Biochemist: Which surface of the target does the binder cover?

Structural biologist: Mostly beta strands, where nonpolar side chains lie among charged and polar ones. The target is an archaeal Activator of Hsp90 ATPase homologue 1/2-like C-terminal domain-containing protein, possibly a single domain of it.

Biochemist: The target sequence is: MATTIRQTVAFDAPPHAVFEALLDSRKHSAFTGQKASISRKVGGNVSAGEGYIHGRNLRIEQDKVIVQSWRTTDFKESDPDSQVMFHFSKKGDGTRLMFVHSKVPDRLAEEFRQGWIDYYWVPLKAYLESPTA

The starting 90-residue minibinder is: MSELKKYIDELKDILEKAEKEGIEYEDIPDSEYELPIEELRIKIASYLYDKVDDDEDEELVIDFYEQPVESYEEALELLENALKIYKKIQ

Backbone model:
């Protein structure tokens, strides 16, 4: 049994800045506060949350789309990988992110729904809106 | 209007093809149709977002995008709802 999570998030930063924060290992690590190691190549490995999250890049369209296979250490061996899609479009001077997380095990869905907000969207907004020191 | 109808027609065609191949709706996420369906849903929502002028109409598009869909019938109803939203926000 699997759940699909769909979320829409607005950022006061251009699509390139949002796209780079999610795909660049150092920026991802900075806003989440946890180590990430993310290949920029299709087929490349994705690791985030200091090893809690693992996956692979399935599709990358510069500043427009990122698709990754995605699982955590909370997945059972029998659970197939889930999939995340980040879609970036311009909204004024900012970005509308349309996010899809499909094939989420039902037992994890509510935790992940809130987790994306708490650990990704909220800190990402703060990161993108911070003055550069 | 013609881009919205194009996306809707493409999504209907994919849904019809998947159903004709005997894929149960709950198995679509494991199929080759998952990504094209989600991408077209996003294109439809994006088209509608580009047409809205106020917060109330924007909320309709957010609700459309985030609406759960659990069957082929509900997927077709989602696409009919996209047209209703478009007509309302004109």

Structural biologist: Every structure and effect on binding here is computed, not measured.

Biochemist: In the first trial, do Glu34Gly and Ile42Phe together improve or worsen binding?

Structural biologist: Neither; the prediction is neutral, so the starting sequence remains the working design. Glycine gives up a hydrogen bond to target Ser102, while Phe42, also in helix 3, meets target His87 and Met98 as isoleucine does. The pairing could conceal opposing effects.

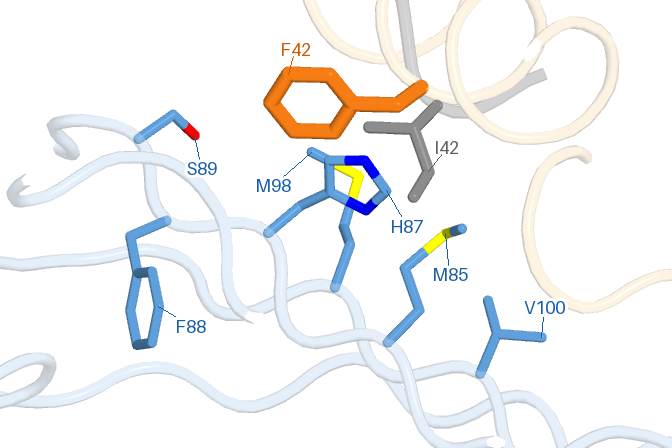
Ile42Phe near target His87 and Met98, with the old side chain gray, the new one orange and target residues blue. In every panel, a dashed line is a polar contact in that particular model; only those that persist from model to model count as bonds in the text.

Biochemist: Would you be able to tell me whether Asp30Glu damages the interface?

Structural biologist: No, predicted binding holds, though the substitution isn't kept. The salt bridge from helix 2 to Lys103, in a target loop, dwindles to a glancing contact, suggesting that it is dispensable.

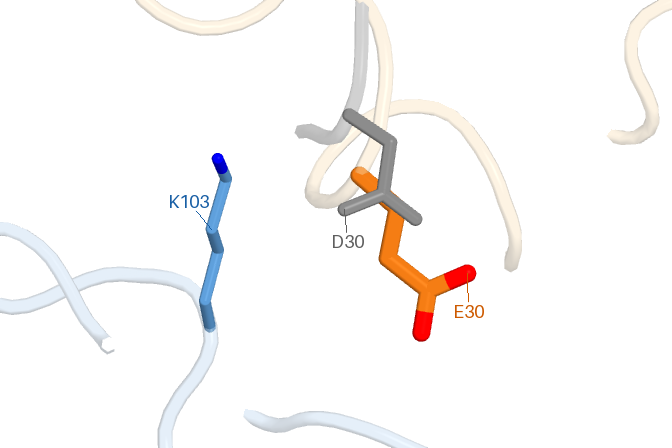
Asp30Glu beside target Lys103.

Biochemist: Gain, loss or no change from Arg41Gly?

Structural biologist: A predicted loss. Binder Arg41 rests against target Arg6 despite their like charges, and glycine has no lasting contact. Arginines can stack their flat ends, so the contact may be useful; glycine may also loosen helix 3.

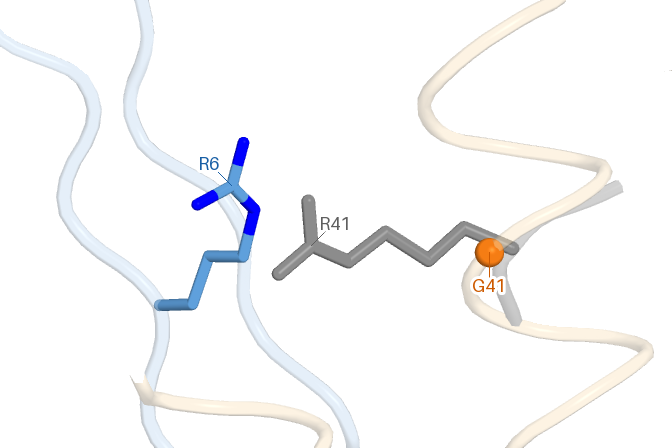
Arg41Gly beside target Arg6.

Biochemist: Assess whether Tyr65Trp damages binding.

Structural biologist: It does; predicted binding suffers. On helix 4, tryptophan keeps target Arg6 and Met98, adds Val100, and trades a hydrogen bond to the Phe99 backbone for bonds to Thr8 and the Gln7 backbone. But binder Asp30 loses its salt bridge and Ile42 leaves target Met98. Perhaps the larger ring disturbs the fit elsewhere.

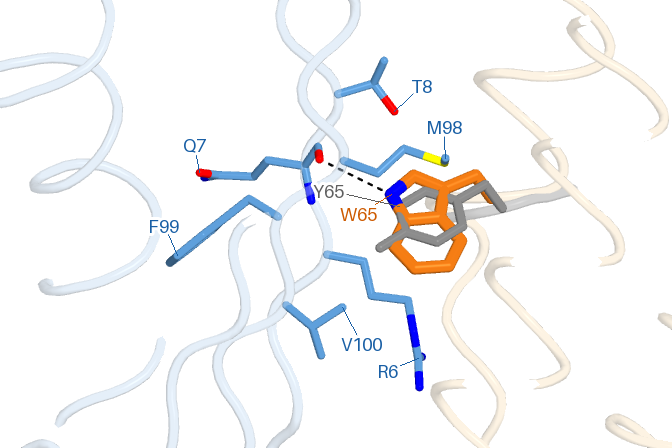
Tyr65Trp among target Arg6, Thr8, Met98 and Val100.

Biochemist: Does Arg41Ser improve or worsen binding?

Structural biologist: It worsens it in the model. Contact with target Arg6 disappears, as with glycine, so a short polar side chain seems unable to replace arginine's reach.

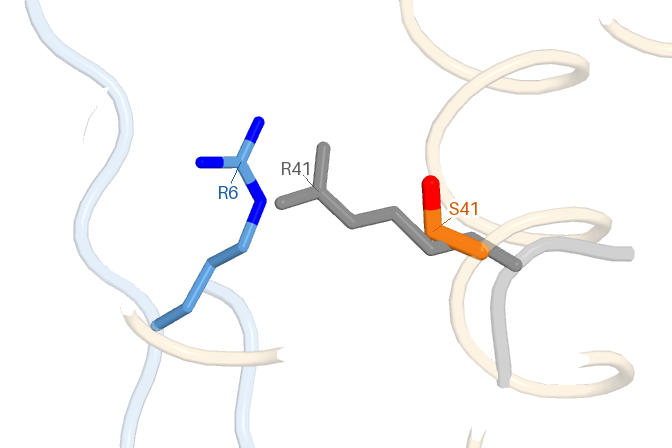
Arg41Ser beside target Arg6.

Biochemist: Does Ile42Thr damage the interface?

Structural biologist: Yes, binding is expected to suffer. Threonine retains target His87 and Met98 and adds Met85, while binder Tyr65 loses target Arg6 and Phe99. A hydroxyl may be poorly suited to a site flanked by methionines.

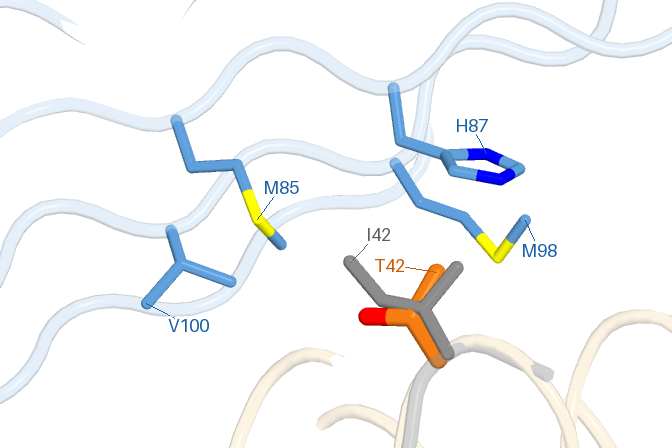
Ile42Thr among target Met85, His87 and Met98.

Biochemist: Gain, loss or no change from Ile62Lys?

Structural biologist: A predicted gain, and this becomes the working design. Isoleucine on helix 4 has no persistent target contact, whereas lysine hydrogen-bonds to the backbone of target Thr8. Its length and terminal amine plausibly let it reach an available carbonyl.

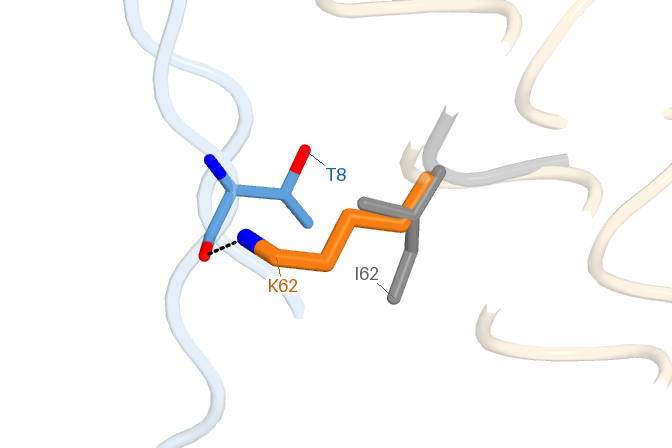
Ile62Lys beside target Thr8.

Biochemist: Assess whether Tyr49Phe damages binding.

Structural biologist: It doesn't; modelled binding is stable. Either ring lies against target Thr8, Arg96 and Met98, so the hydroxyl appears to add little. Tyrosine stays.

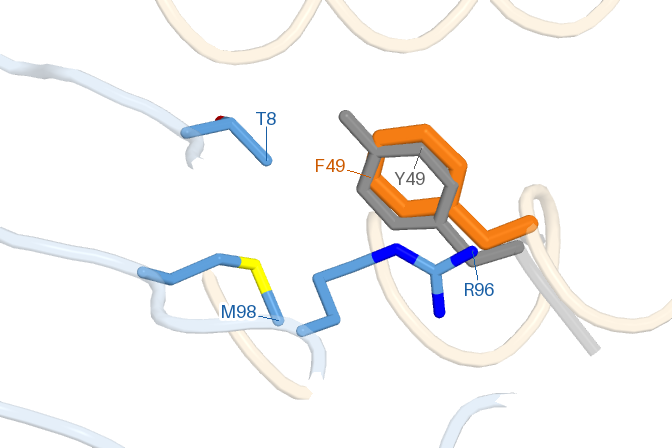
Tyr49Phe with target Thr8, Arg96 and Met98.

Biochemist: Can you tell me whether Glu39Met with Tyr65Phe improves or worsens binding?

Structural biologist: The pair improves predicted binding, and both enter the working design. Position 39 exchanges a salt bridge with target Arg59 for nonpolar contact with Val65 and Met85. Phe65 keeps target Arg6 and Met98 and adds Val100. Binder Lys62 now touches target Thr8 without its hydrogen bond. Better hydrophobic coverage may explain the gain, but neither substitution can be credited alone.

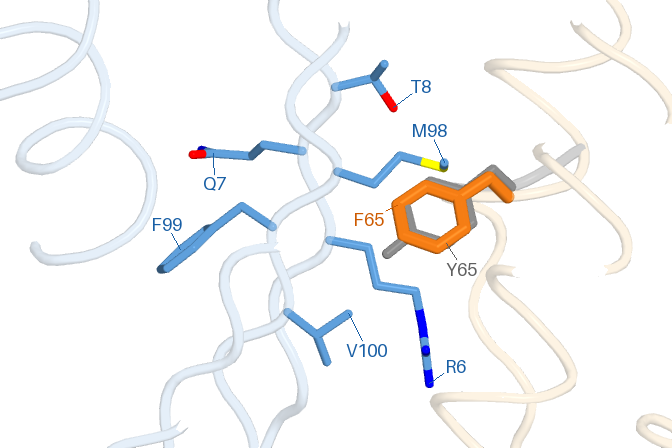
Tyr65Phe among target Arg6, Met98 and Val100.

Biochemist: Would Arg41Trp damage the interface?

Structural biologist: Yes, computed binding suffers. Tryptophan only grazes target Arg6, so bulk apparently cannot reproduce arginine's closer contact.

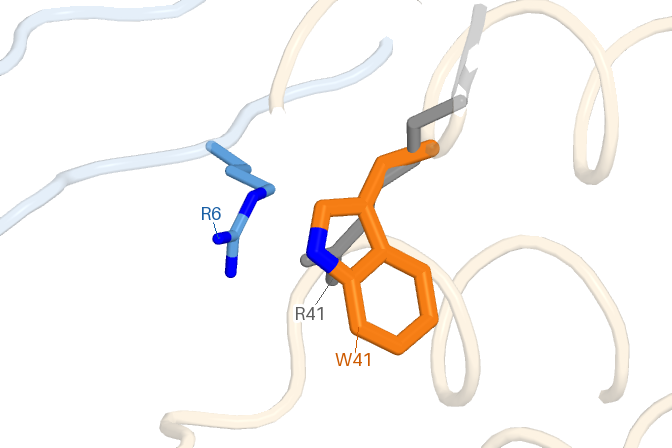
Arg41Trp beside target Arg6.

Biochemist: Gain, loss or no change from Glu66Tyr?

Structural biologist: A loss, by prediction. Tyrosine on helix 4 preserves contact with target Arg6, Gln7 and the Thr8 backbone, but lacks glutamate's hydrogen bond to the Thr8 side chain. Binder Lys62 also slips off that threonine. Such contacts come and go in other trials, so they are an uncertain explanation.

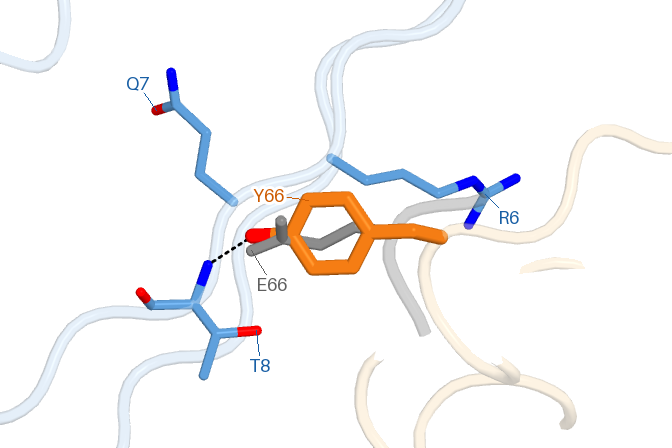
Glu66Tyr alongside target Arg6, Gln7 and Thr8.

Biochemist: Assess whether Ile42Ala damages binding.

Structural biologist: It doesn't; predicted binding improves, and alanine joins the working design. It keeps target His87 while relinquishing Met85 and Met98. Further along helix 3, Ala45 now touches target Met98, Ser46 hydrogen-bonds to target Ser89, and the Tyr49 backbone bonds to target Lys91. Binder Glu58 loses its salt bridge to that lysine, and some contact with target Thr8 goes. I infer that a small, helix-favoring residue lets the helix settle better against the strands.

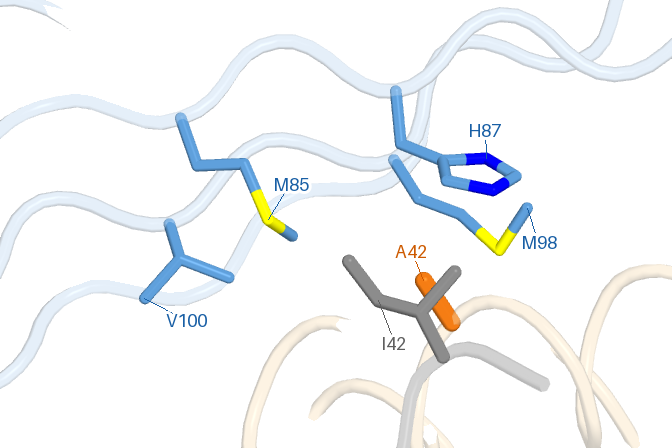
Ile42Ala among target Met85, His87 and Met98.

Biochemist: Does Lys62Glu improve or worsen binding?

Structural biologist: It is predicted to worsen it. In the working design, Lys62 again donates a hydrogen bond to the target Thr8 backbone. Glutamate touches that residue but cannot donate to a carbonyl, which may explain the decline. The hydrogen bonds from binder Ser46 and Tyr49 vanish too.

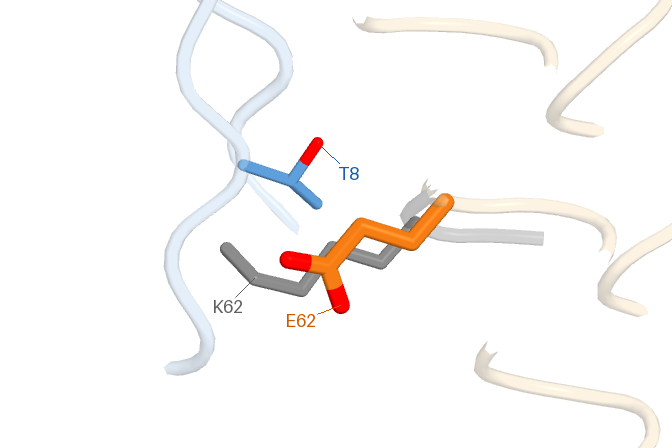
Lys62Glu beside target Thr8.

Biochemist: Can you tell me whether Met39Glu with Ala45Gln damages the interface?

Structural biologist: Yes, predicted binding suffers greatly. Glu39 recovers the salt bridge to target Arg59 but abandons Val65 and Met85, while Gln45 still touches target Met98. Hydrogen bonds to target Lys91 and from binder Lys62 also go. Lost hydrophobic contact, crowding by glutamine, or both could be responsible.

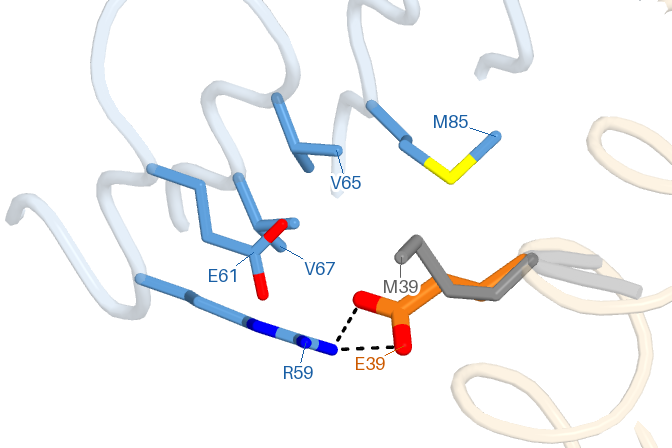
Met39Glu near target Arg59, Val65 and Met85.

Biochemist: Gain, loss or no change from Ser46Glu?

Structural biologist: Essentially no predicted change, so serine stays. Glutamate replaces the hydrogen bond to target Ser89 with a salt bridge to Lys64 and contact with His87 and Ser89. Losses elsewhere, including binder Met39 against target Met85, may offset that.

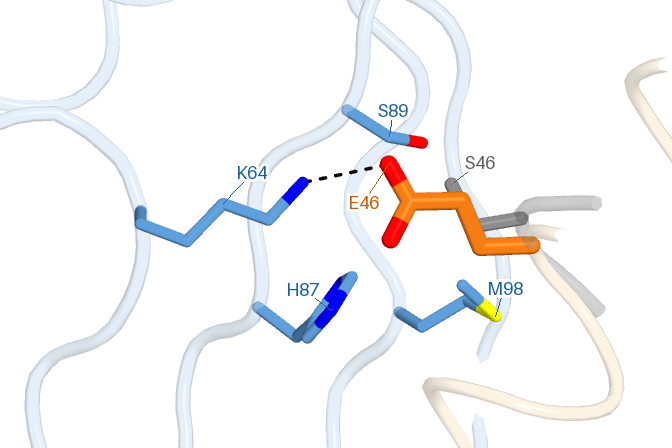
Ser46Glu near target Lys64, His87 and Ser89.

Biochemist: Assess whether Glu70Asn damages binding.

Structural biologist: It doesn't; computed binding is stable. Neither residue at this binder loop position engages the target consistently, and the working design keeps glutamate.

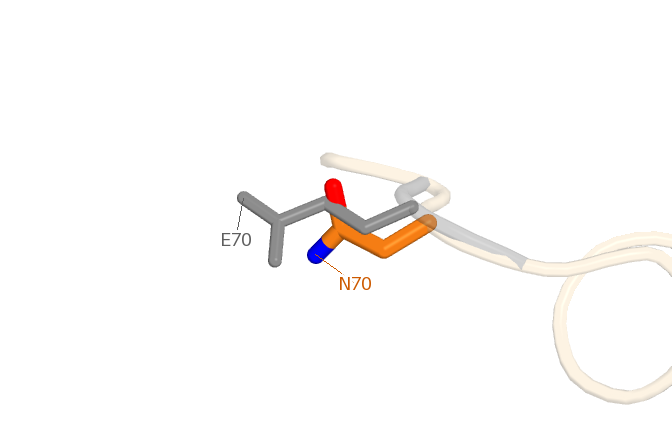
Glu70Asn, with no target residue close enough to draw.

Biochemist: Does Glu38Asp improve or worsen binding?

Structural biologist: Neither; it looks neutral in the model and isn't adopted. The shorter acid on helix 3 retains the salt bridge to target Arg6 and contact with Met85 and Val100, so either length seems adequate.

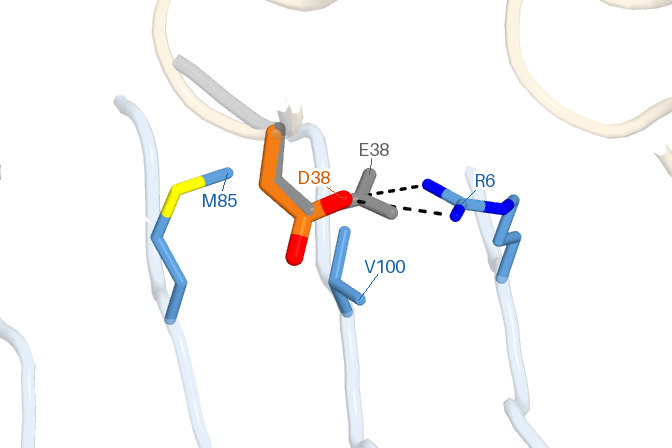
Glu38Asp with target Arg6, Met85 and Val100.

Biochemist: Which design is best overall?

Structural biologist: The one carrying Glu39Met, Ile42Ala, Ile62Lys and Tyr65Phe. It is predicted to bind far better than the start, with a confidently modelled interface.

Its sequence is: MSELKKYIDELKDILEKAEKEGIEYEDIPDSEYELPIEMLRAKIASYLYDKVDDDEDEELVKDFFEQPVESYEEALELLENALKIYKKIQ

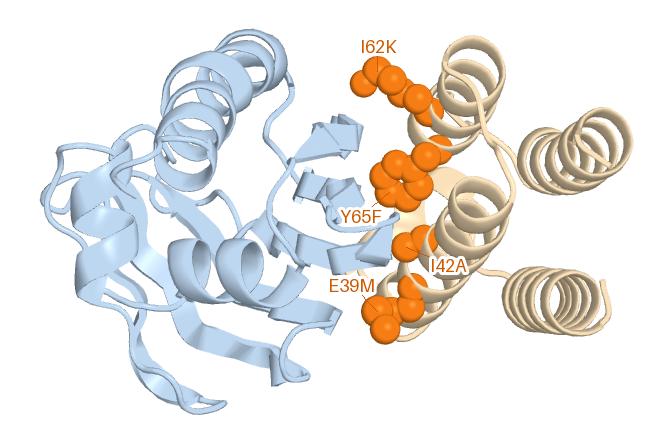
The final complex, with the target pale blue, the binder pale orange and side chains that differ from the start as orange spheres.

Biochemist: What does this target want from a binder?

Structural biologist: The predictions favor helices 3 and 4 covering the nonpolar patch on the strands, with polar contacts around it. Binder Met39 lies over target Val65 and Met85, and binder Phe65 over target Met98 and Val100, although their benefit is seen only jointly. Small, nonpolar alanine is favored at 42, and either tyrosine or phenylalanine serves at 49. Target Arg6 is partnered by arginine at 41 and either acid at 38, and target Thr8 by lysine at 62 and glutamate at 66.

They disfavor glycine, serine or tryptophan at binder position 41, threonine at 42, glutamate at 62, tryptophan at 65, tyrosine at 66, and especially Glu39 combined with Gln45. Positions 30, 46 and 70 tolerate the substitutions tried. Overall, predicted binding seems to depend more on how the helices fit against the strands than on added bulk or salt bridges.